# Recognition of a Planctomycetia ZP domain-containing protein by an antibody Fv

The target, a ZP domain-containing protein from Planctomycetia: MIAIQYKYHDAGLVTATSGPRREASLVFKLCPIIYSEPPTVTLRFGGVFNDHSVSRFIASINNDAIGEDAYLARCDTIQIDTKVPSKDGDIFVFVGLDYFGEIQIHCQHLTELKA

The starting Fv, numbered sequentially along each chain: VH: QVQLVQSGAEVKKPGSSVKVSCKASGGTSSLNRVSWVRQAPGQGLEWMGWISTRFGTTNYAQKFQGRVIITADESSNTAYMELNSLKSEDTAVYYCAKGTVEEEEFVRRGSGGYFEIWGQGTMVTVSS VL: DIVLTQTPLSLPVSLGDQASISCRSSQSLLARSGNSYLHWYLQKPGQSPKLLIYKASNRASGVPDRFSGSGSGTDFTLKISRVEAEDLGVYFCSQRVPLSPFTFGAGTKLELK

Backbone model:
């Protein structure tokens, strides 16, 4: 079972990028109320099956951000969706952002990297 | 046609609590994200907070942090707002409100932070 | 929090008049896309608020074309070309941008002279 280590509630989304090779990356500064020394954590998604939808979601975040803000968005939650049957080890990651809404990322690989 | 139907008016004493319900009916039925907004008599609108009904995660306005509890039951399409330690200043009409949700495969995007659908309002009177 | 300042707070009119209501934001509401996230509602007496204009200039479904919104960034205007009796009530501007909570202007009461 794939698991993420950190709690992302009220984390600040620092950057969001998608690549042409079915890749996506979300960088979060974790909530200082939850973590006394809040780390910056990268969620890297590889082998993204719904890459068109993910790319559109990321583009909307970058287009609708206010240019002077330190973060793009505030995160509500990130969860591995374990209720969807996984075929061939696929991963379903639910990402909920306060303003921008929700997306389920369907991918082959998820990496959680502390900076 | 989604409609939001709220519970009836209430009269409460200072120090007590109130819990207002907001049920979605008609249309595609998903509450998704529900906000609570109040309006004191003769005053403007004040956002209290919202809930993402899928995960039960909440975001509260700082003024209400610690006194408001917003919950939802997705199976009944009902959201609830509970306000504790009531004061006379909490006398107001309480509204639930939502925007439309843009849905596509695996994506539910919000409508950009405005409310297209409002409940009818619930008058809460706090008097000694 | 982002403060929205509406002027005037009371706007007496005769039916058929043009009306103009201003909303000023304490911070820019202009996104990188070029949209401004300022919205307008009408609350008729005894009713819930109803969305009129979203993203500064877009009329909500069923809103007559005598209503128009304009402005960008920090300064916004709602105009009614010819006021009808059904237009009387209180007009609120509101905003929601990433990282800031929803806020509303204090309202402008459109009422008969």
């Amino acid at each position: 079972m794939i698991a993420i280590q950190y709690k992302y509630h009220d984390a600040g989304l620092v950057t969001a990028t998608s690549g042409p090779r079915r890749e996506a990356s979300l960088v979060f500064k974790l909530c200082p109320i939850i973590y006394s020394e809040p780390p910056t954590v990268t969620l890297r998604f590889g082998g993204v099956f719904n890459d068109h939808s993910v790319s559109r979601f990321i583009a909307s975040i970058n287009n609708d951000a206010i240019g002077e803000d330190a973060y793009l968005a505030r995160c509500d939650t990130i969860q591995i969706d374990t209720k969807v049957p996984s075929k061939d080890g696929d991963i379903f990651v639910f990402v909920g952002l306060d303003y921008f809404g929700e997306i389920q990322i369907h991918c082959q690989h998820l990496t959680e990297l502390k900076a | 046609q989604v409609q939001l139907v709220q519970s009836g008016a209430e009269v409460k004493k200072p120090g007590s609590s109130v819990k207002v319900s907001c049920k979605a009916s008609g249309g595609t039925s998903s509450l998704n994200r529900v906000s609570w907004v109040r309006q004191a008599p003769g005053q403007g609108l004040e956002w209290m907070g919202w809930i993402s009904t899928r995960f039960g995660t909440t975001n509260y306005a700082q003024k209400f942090q610690g006194r408001v509890i917003i919950t939802a039951d997705e199976s009944s399409n009902t959201a609830y707002m509970e306000l504790n330690s009531l004061k006379s200043e909490d006398t107001a009409v309480y509204y639930c409100a939502k925007g439309t949700v843009e849905e596509e495969e695996f994506v539910r995007r919000g409508s950009g932070g405005y409310f297209e659908i409002w409940g009818q309002g619930t008058m809460v009177t706090v008097s000694s | 929090d982002i403060v929205l300042t509406q002027t005037p707070l009371s706007l007496p009119v005769s039916l058929g008049d043009q009306a103009s209501i201003s909303c000023r934001s304490s911070q820019s509401l202009l996104a990188r896309s070029g949209n401004s996230y300022l919205h307008w509602y009408l609350q008729k007496p005894g009713q819930s608020p109803k969305l009129l204009i979203y993203k500064a200039s877009n009329r909500a479904s069923g809103v007559p074309d005598r209503f128009s919104g304009s402005g960008s960034g920090t300064d916004f205007t709602l105009k009614i070309s010819r006021v009808e009796a059904e237009d009387l009530g209180v007009y609120f501007c509101s905003q929601r941008v990433p990282l800031s909570p929803f806020t509303f202007g204090a309202g402008t009461k459109l009422e008969l002279k």

All structures and effects described here are computed predictions, untested by experiment.

## Step 1: VH Gly113Asp, VL Pro98Asp/Leu99Ala

VH Gly113 grazed target Tyr99. In CDR-L3, VL Pro98 rested against target Tyr99 and Phe100, while VL Leu99 lay across target Asp69, Tyr71, Ala73 and Arg74.

These mutations seemed to hurt predicted binding badly and were discarded. No reliable complex emerged. Placing carboxylates beside aromatic rings while shortening the leucine probably spoiled a nonpolar contact.

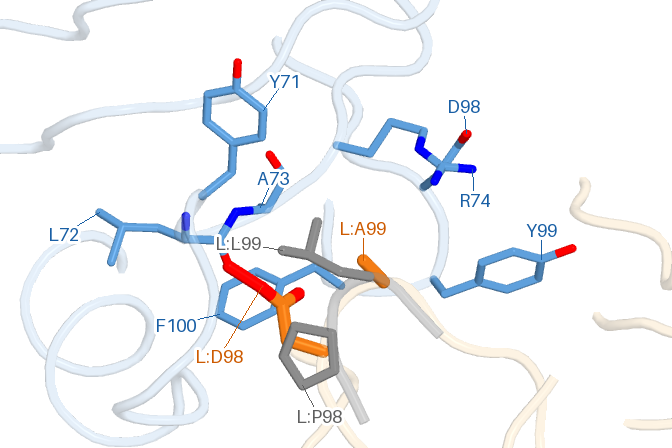
VL Pro98Asp/Leu99Ala near target Tyr71, Arg74, Tyr99 and Phe100, with old side chains gray, new ones orange and target residues blue. Throughout, dashed lines are the polar contacts of just the one model drawn; the description keeps to bonds found in a majority of the models.

## Step 2: VH Asn32Tyr/Arg108Ile/Gly112Leu

VH Asn32 had no persistent partner. In CDR-H3, Arg108 paired its backbone with that of target Glu102, and the Gly112 backbone hydrogen-bonded to target Tyr99.

The change increased predicted affinity and gave the new working design. VH Ile108 kept the backbone pairing, Leu112 traded the hydrogen bond for contact with target Phe100, and Tyr32 found no lasting partner. VH Glu105 also gained a hydrogen bond to target Ser53. Added nonpolar contact may have helped, but no mutation could be credited alone.

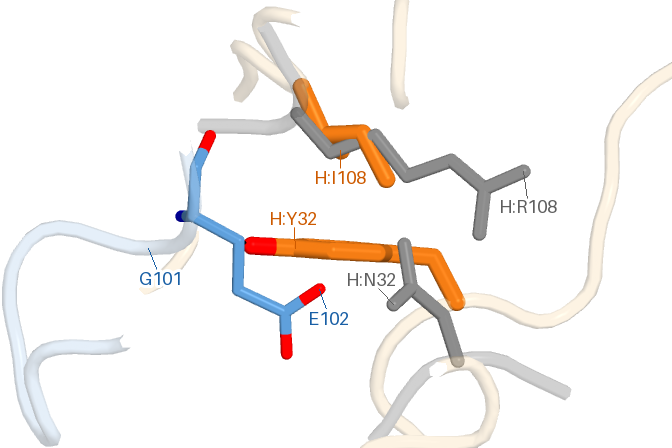
VH Asn32Tyr/Arg108Ile with target Gly101 and Glu102.

## Step 3: VL Ser33Gln/Tyr37Asn/Pro98Leu

In CDR-L1, Ser33 hydrogen-bonded to the backbone of target Asn63, and Tyr37 to target Asp64. VL Pro98 adjoined target Tyr99 and Phe100.

The variant was dropped, being predicted to bind far worse. It could not be placed confidently on the target. Asparagine probably lacked tyrosine's reach, and losing proline may have loosened CDR-L3.

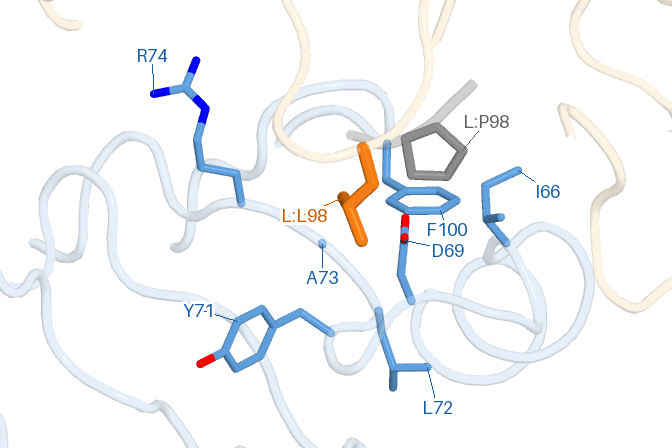
VL Pro98Leu with target Ile66, Leu72, Ala73 and Phe100.

## Step 4: VL Leu30Met/Arg32Lys/Pro98Leu

VL Leu30 brushed target Ile66 and Gly67, and VL Arg32 made backbone hydrogen bonds with target Asn63 and Ala65. VL Pro98 met the target's Tyr99 and Phe100 rings.

Modelled engagement fell far below that of the working design. VL Met30 stayed peripheral, Lys32 lost the Asn63 bond, and Leu98 left the rings for target Leu72 and Ala73. Hydrophobicity alone apparently could not replace proline's compact shape.

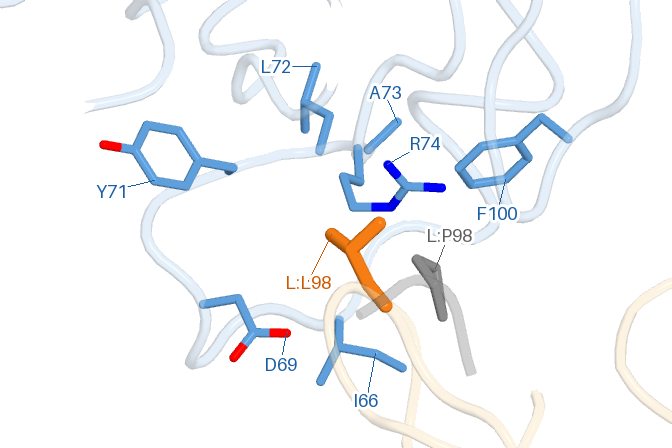
VL Pro98Leu with target Leu72, Ala73 and Phe100.

## Step 5: VH Arg33Val/Phe106Trp, VL Pro98Glu

VH Arg33 formed salt bridges with target Asp76 and Glu102 and bonded to the backbone of target Leu97 and Asp98. VH Phe106 paired with target Gln104 through its backbone, and VL Pro98 touched target Tyr99 and Phe100.

The mutations appeared very damaging to predicted binding, and no credible pose remained. Valine could supply none of arginine's polar contacts, though losing the proline was an equally plausible cause.

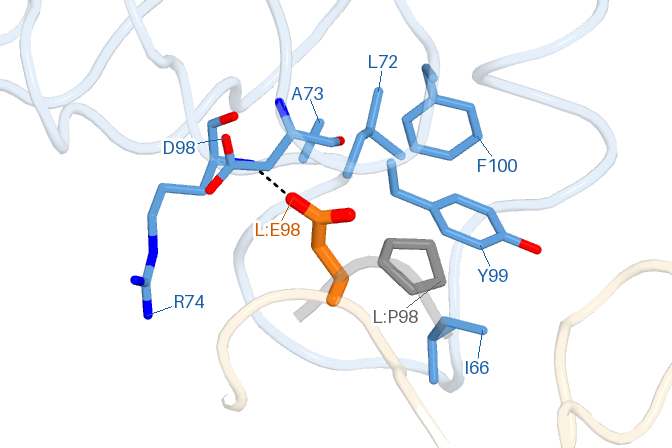
VL Pro98Glu near target Asp98, Tyr99 and Phe100.

## Step 6: VH Ser52Arg/Ile108Leu/Leu112Ile

VH Ser52 hydrogen-bonded to target Glu102, whose backbone paired with VH Ile108. VH Leu112 touched target Phe100.

The change lowered predicted affinity and was not kept. Yet VH Arg52 formed salt bridges with target Asp76 and Glu102, Leu108 kept the pairing, and Ile112 added target Tyr99. The contacts did not explain the loss, although a second arginine beside VH Arg33 may have crowded the site.

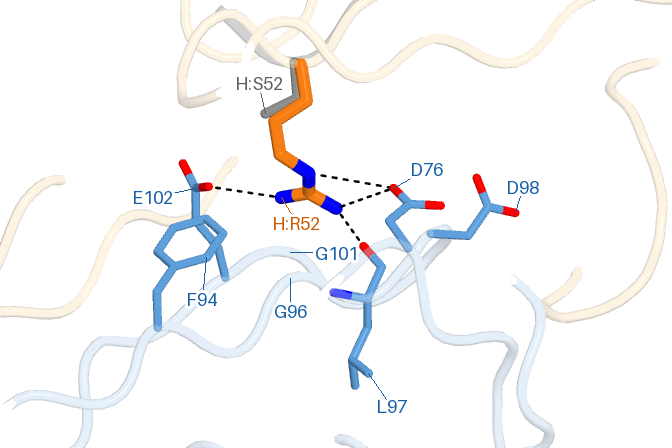
VH Ser52Arg among target Asp76, Phe94, Leu97 and Glu102.

## Step 7: VH Arg109Ile, VL Leu29Ile/Ser33Thr

VH Arg109 lay near the like charge of target Arg56. VL Leu29 skimmed target Ile66, and VL Ser33 bonded to target Asn63.

This variant was set aside as a weaker predicted binder. VH Ile109 removed the repulsion and met target Phe57, while both VL replacements kept their contacts. VH Glu105 lost its bond to target Ser53, but the cause of the decline remained unclear.

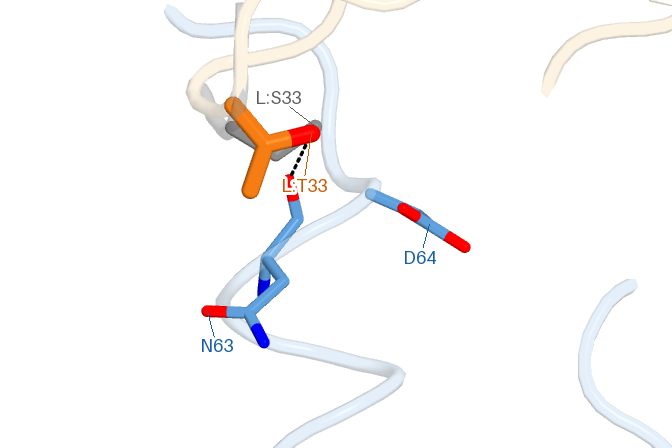
VL Ser33Thr beside target Asn63 and Asp64.

## Step 8: VH Gly113Pro, VL Arg96Leu/Leu99Ile

VH Gly113 lay at the edge of target Tyr99. VL Arg96 touched that ring and formed a salt bridge with target Asp98, while VL Leu99 spanned target Asp69, Tyr71, Ala73 and Arg74.

Predicted engagement was reduced relative to the working design. VH Pro113 and VL Leu96 both contacted Tyr99, but Asp98 lost the salt bridge and its hydrogen bond from VH Trp50. VL Ile99 no longer reached Arg74. Depriving the carboxylate of polar partners was a likely cost.

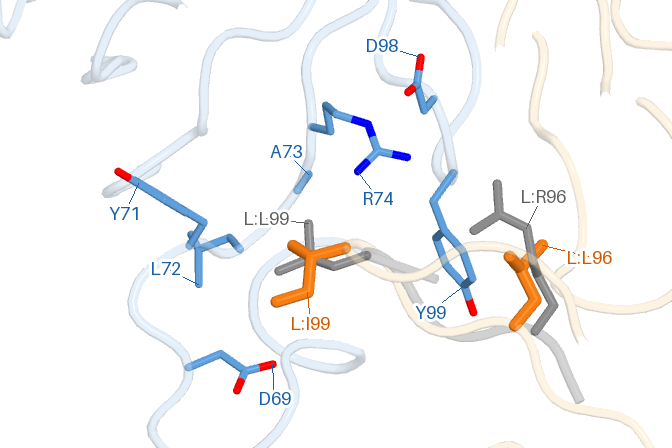
VL Arg96Leu/Leu99Ile with target Tyr71, Arg74, Asp98 and Tyr99.

## Step 9: VH Arg109Gly, VL Tyr37Phe/Pro98Lys

VH Arg109 neighbored target Arg56, VL Tyr37 hydrogen-bonded to target Asp64, and VL Pro98 sat against target Tyr99 and Phe100.

The mutations seemed to weaken predicted binding greatly and were rejected. VH Gly109 bonded to the Phe100 backbone, and VL Phe37 lacked the hydroxyl for Asp64. VL Lys98 abandoned the rings for a salt bridge with target Asp69. VH Phe106 and Val107 lost their pairing and packing with the target strand, suggesting a displaced CDR-H3.

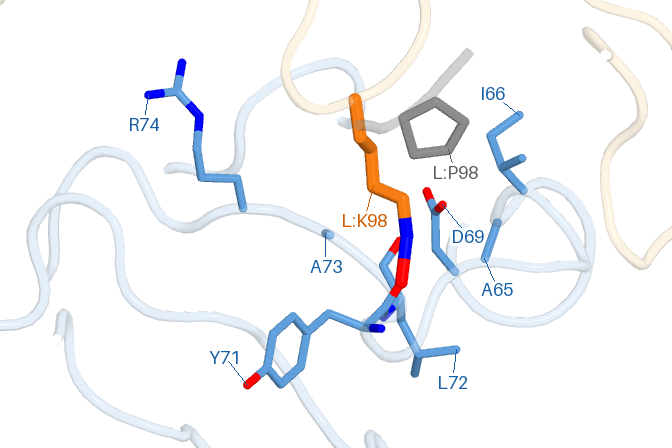
VL Pro98Lys near target Ile66, Asp69, Tyr71 and Leu72.

## Step 10: VH Phe55Trp/Thr57Asp, VL Ala31Glu

In CDR-H2, Phe55 covered target Thr77, Phe94 and Glu102, and Thr57 lightly touched target Asp76. VL Ala31 abutted target Asp64.

The change sharply decreased predicted affinity and was abandoned. VH Trp55 retained Thr77 and Phe94, but VH Asp57 now pressed against Asp76 and VL Glu31 against Asp64, which lost its bond to VL Tyr37. Repulsion between carboxylates was the likely problem.

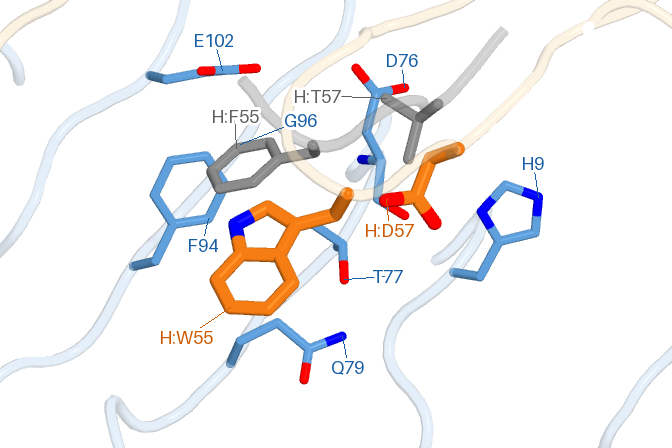
VH Phe55Trp/Thr57Asp with target Asp76, Thr77, Gln79 and Phe94.

## Step 11: VH Thr57Arg, VL Ser28Val/Arg32Lys

VH Thr57 just reached target Asp76, VL Ser28 grazed target Ile66 and Glu68, and VL Arg32 bonded to the backbone of target Asn63 and Ala65.

The variant brought no clear predicted gain or loss and was not adopted. VH Arg57 bonded to target His9 and the Asp76 backbone, VL Val28 touched Glu68, and VL Lys32 kept the backbone bonds. This tolerance of lysine pointed toward Pro98Leu as the main liability in step 4.

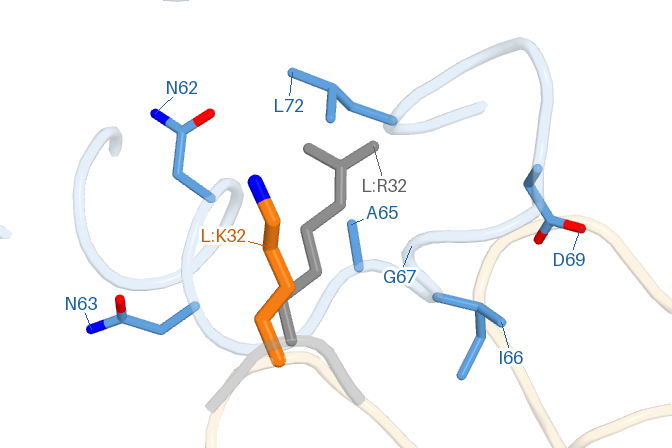
VL Arg32Lys along target Asn63, Ala65 and Gly67.

## Step 12: VH Tyr32Lys/Thr57Ala, VL Pro98Arg

VH Tyr32 had no stable contact, VH Thr57 bordered target Asp76, and VL Pro98 leaned on target Tyr99 and Phe100.

Computed engagement was far poorer than in the working design. VH Lys32 remained unpartnered, and VH Ala57 met target Asp76 and Thr77. VL Arg98 kept both rings and added backbone bonds and a salt bridge with target Asp69. That these did not suffice suggested that proline's restraint of the loop mattered more.

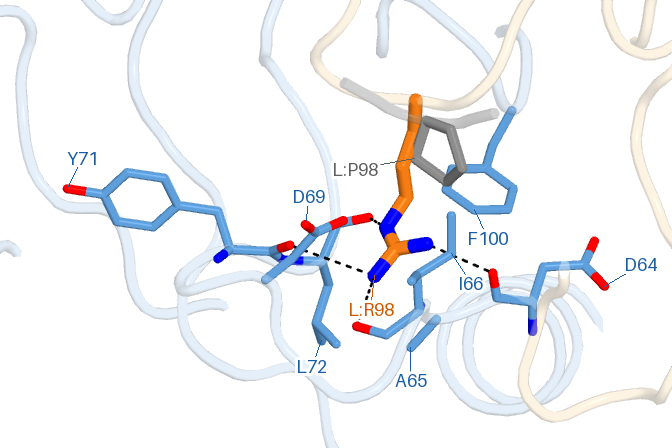
VL Pro98Arg among target Ile66, Asp69, Leu72 and Phe100.

## Step 13: VH Ser52Asn, VL Ala31Tyr/Arg96Phe

VH Ser52 bonded to target Glu102, VL Ala31 touched target Asp64, and VL Arg96 paired with the charge of target Asp98.

The mutations appeared to hurt predicted binding and were discarded. VH Asn52 added a bond to target Asp76, and VL Tyr31 spread onto target Ala65, Ile66 and Tyr99. VL Phe96 kept contact with Tyr99, but as in step 8, Asp98 lost both its salt bridge and its bond from VH Trp50, probably outweighing the additions.

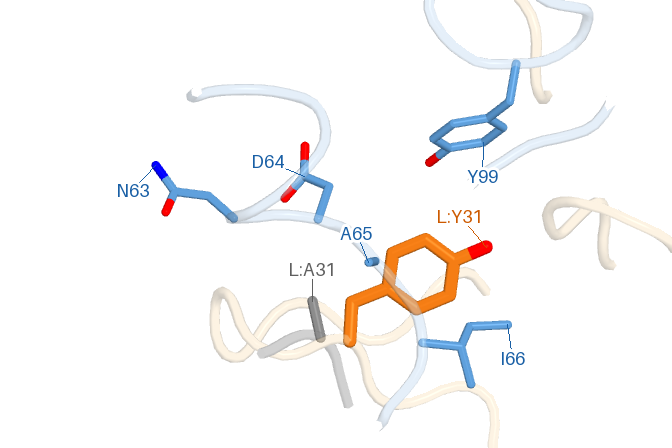
VL Ala31Tyr against target Asp64, Ala65, Ile66 and Tyr99.

## Step 14: VH Phe55Leu/Leu112Glu, VL Leu29Asn

VH Phe55 contacted target Thr77, Phe94 and Glu102, VH Leu112 met target Phe100, and VL Leu29 brushed target Ile66.

The change left predicted affinity about the same, and the working design stood. VH Leu55 lost Phe94, and VL Asn29 remained marginal. VH Glu112 approached the like charge of target Asp64 but restored the backbone bond to target Tyr99. These positions seemed tolerant, unless opposing effects cancelled.

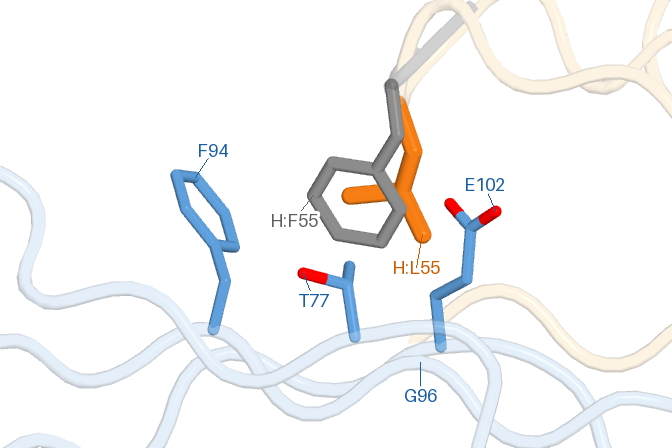
VH Phe55Leu with target Thr77, Phe94 and Glu102.

## Step 15: VH Gly113Val, VL Arg32Leu/Ser33Gln

VH Gly113 skirted target Tyr99. VL Arg32 and Ser33 held the backbone of target Asn63, with Arg32 also bonding to Ala65.

The variant was predicted to bind less well and was dropped. VH Val113 gained contact with Tyr99, but VL Leu32 lost its bond to Asn63, and VL Gln33 kept only the main-chain pairing and packing. A looser hold on this target helix may have been responsible.

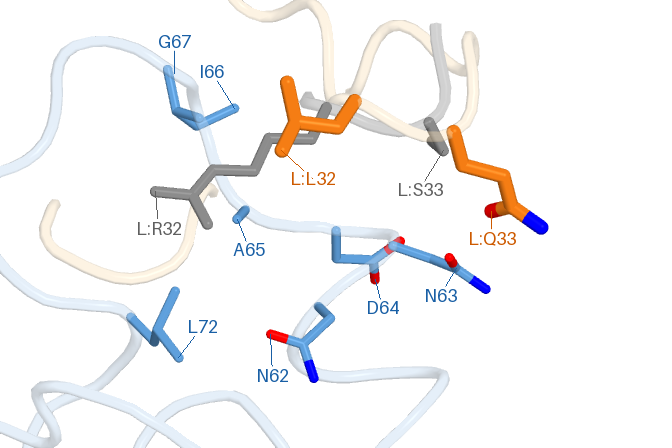
VL Arg32Leu/Ser33Gln along target Asn63, Asp64 and Ala65.

## Step 16: VH Thr57His/Ile108Arg/Leu112Gly

VH Thr57 had only slight contact with target Asp76, VH Ile108 paired with the backbone of target Glu102, and VH Leu112 touched target Phe100.

Predicted engagement improved, and this became the working design. VH His57 settled against target Asp76 and Thr77. The other mutations restored starting residues: VH Gly112 again bonded to target Tyr99, and VH Arg108 now formed a salt bridge with Glu102 as VH Arg33 gave up its own. Ile108 and Leu112 were thus dispensable, though the gain could not be assigned to histidine alone.

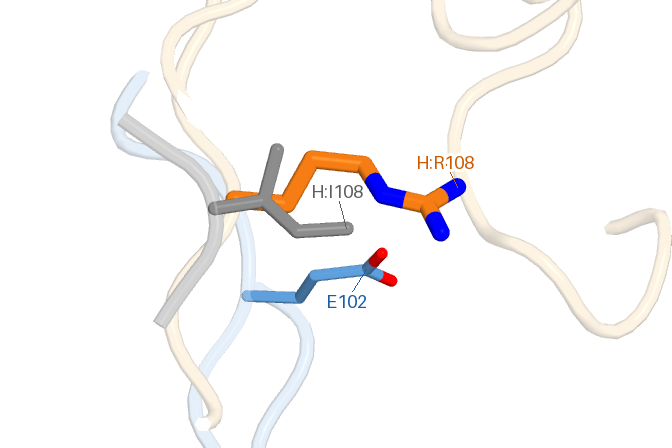
VH Ile108Arg beside target Glu102.

## Step 17: VL Leu29Phe/Ala31Asn/Ser33Glu

VL Leu29 grazed target Ile66, VL Ala31 adjoined target Asp64, and VL Ser33 bonded to the backbone of target Asn63.

The mutations seemed to impair predicted binding and were not retained. VL Phe29 made no lasting contact, while Asn31 stayed against Asp64. VL Glu33 lost the backbone pairing and brought negative charge near Asp64, from which VL Tyr37 disengaged. As in step 10, repulsion was a likely cause.

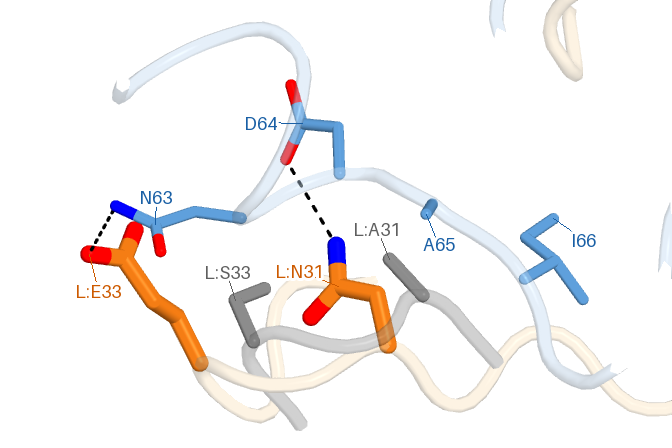
VL Ala31Asn/Ser33Glu beside target Asn63 and Asp64.

## What the target wants from a binder

The best design came from step 16 and differed from the start only by VH Asn32Tyr/Thr57His. It was predicted to bind better than the starting Fv, with a moderately confident interface in which VH Tyr32 now touched target Glu102.

Its sequence: VH: QVQLVQSGAEVKKPGSSVKVSCKASGGTSSLYRVSWVRQAPGQGLEWMGWISTRFGHTNYAQKFQGRVIITADESSNTAYMELNSLKSEDTAVYYCAKGTVEEEEFVRRGSGGYFEIWGQGTMVTVSS VL: DIVLTQTPLSLPVSLGDQASISCRSSQSLLARSGNSYLHWYLQKPGQSPKLLIYKASNRASGVPDRFSGSGSGTDFTLKISRVEAEDLGVYFCSQRVPLSPFTFGAGTKLELK

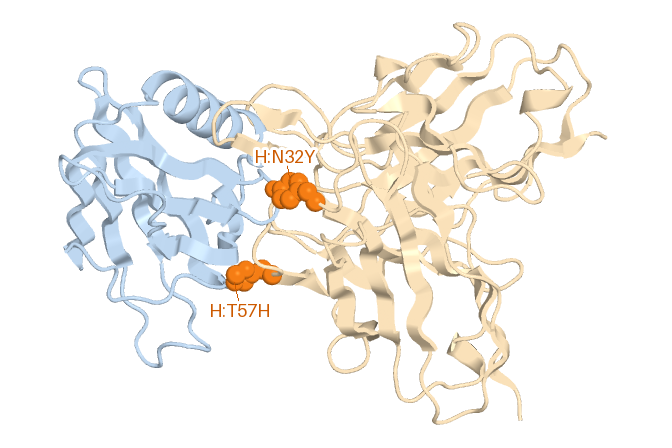
The final complex, with the target pale blue, the Fv pale orange and side chains differing from the start as orange spheres.

The predictions favored polar and basic partners for the target's acidic residues. Target Asp98 was served by VL Arg96, VH Trp50 and VH Asn59, with VH Arg33 holding the surrounding backbone. Target Glu102 paired with VH Arg54 and Arg108, target Asp76 with the small VH Ser52 and neighboring His57, and target Asp64 with VL Tyr37.

They also favored preserving loop shape. VH Phe106 and Arg108 paired with the target strand at Gln104 and Glu102, while VL Arg32 and Ser33 held the backbone at target Asn63 and Ala65. VL Pro98 fitted target Tyr99 and Phe100, with VL Leu99 covering the adjacent surface. Every variant lacking that proline fared far worse, although each carried other mutations too.

With the same caveat, the predictions argued against acidic side chains facing target Asp76 or, from CDR-L1, Asp64; hydrophobic replacements for VL Arg96; and larger residues at VL Ala31, VL Ser33, VH Ser52 or VH Gly113. Extra contacts were not enough when the existing fit was disturbed.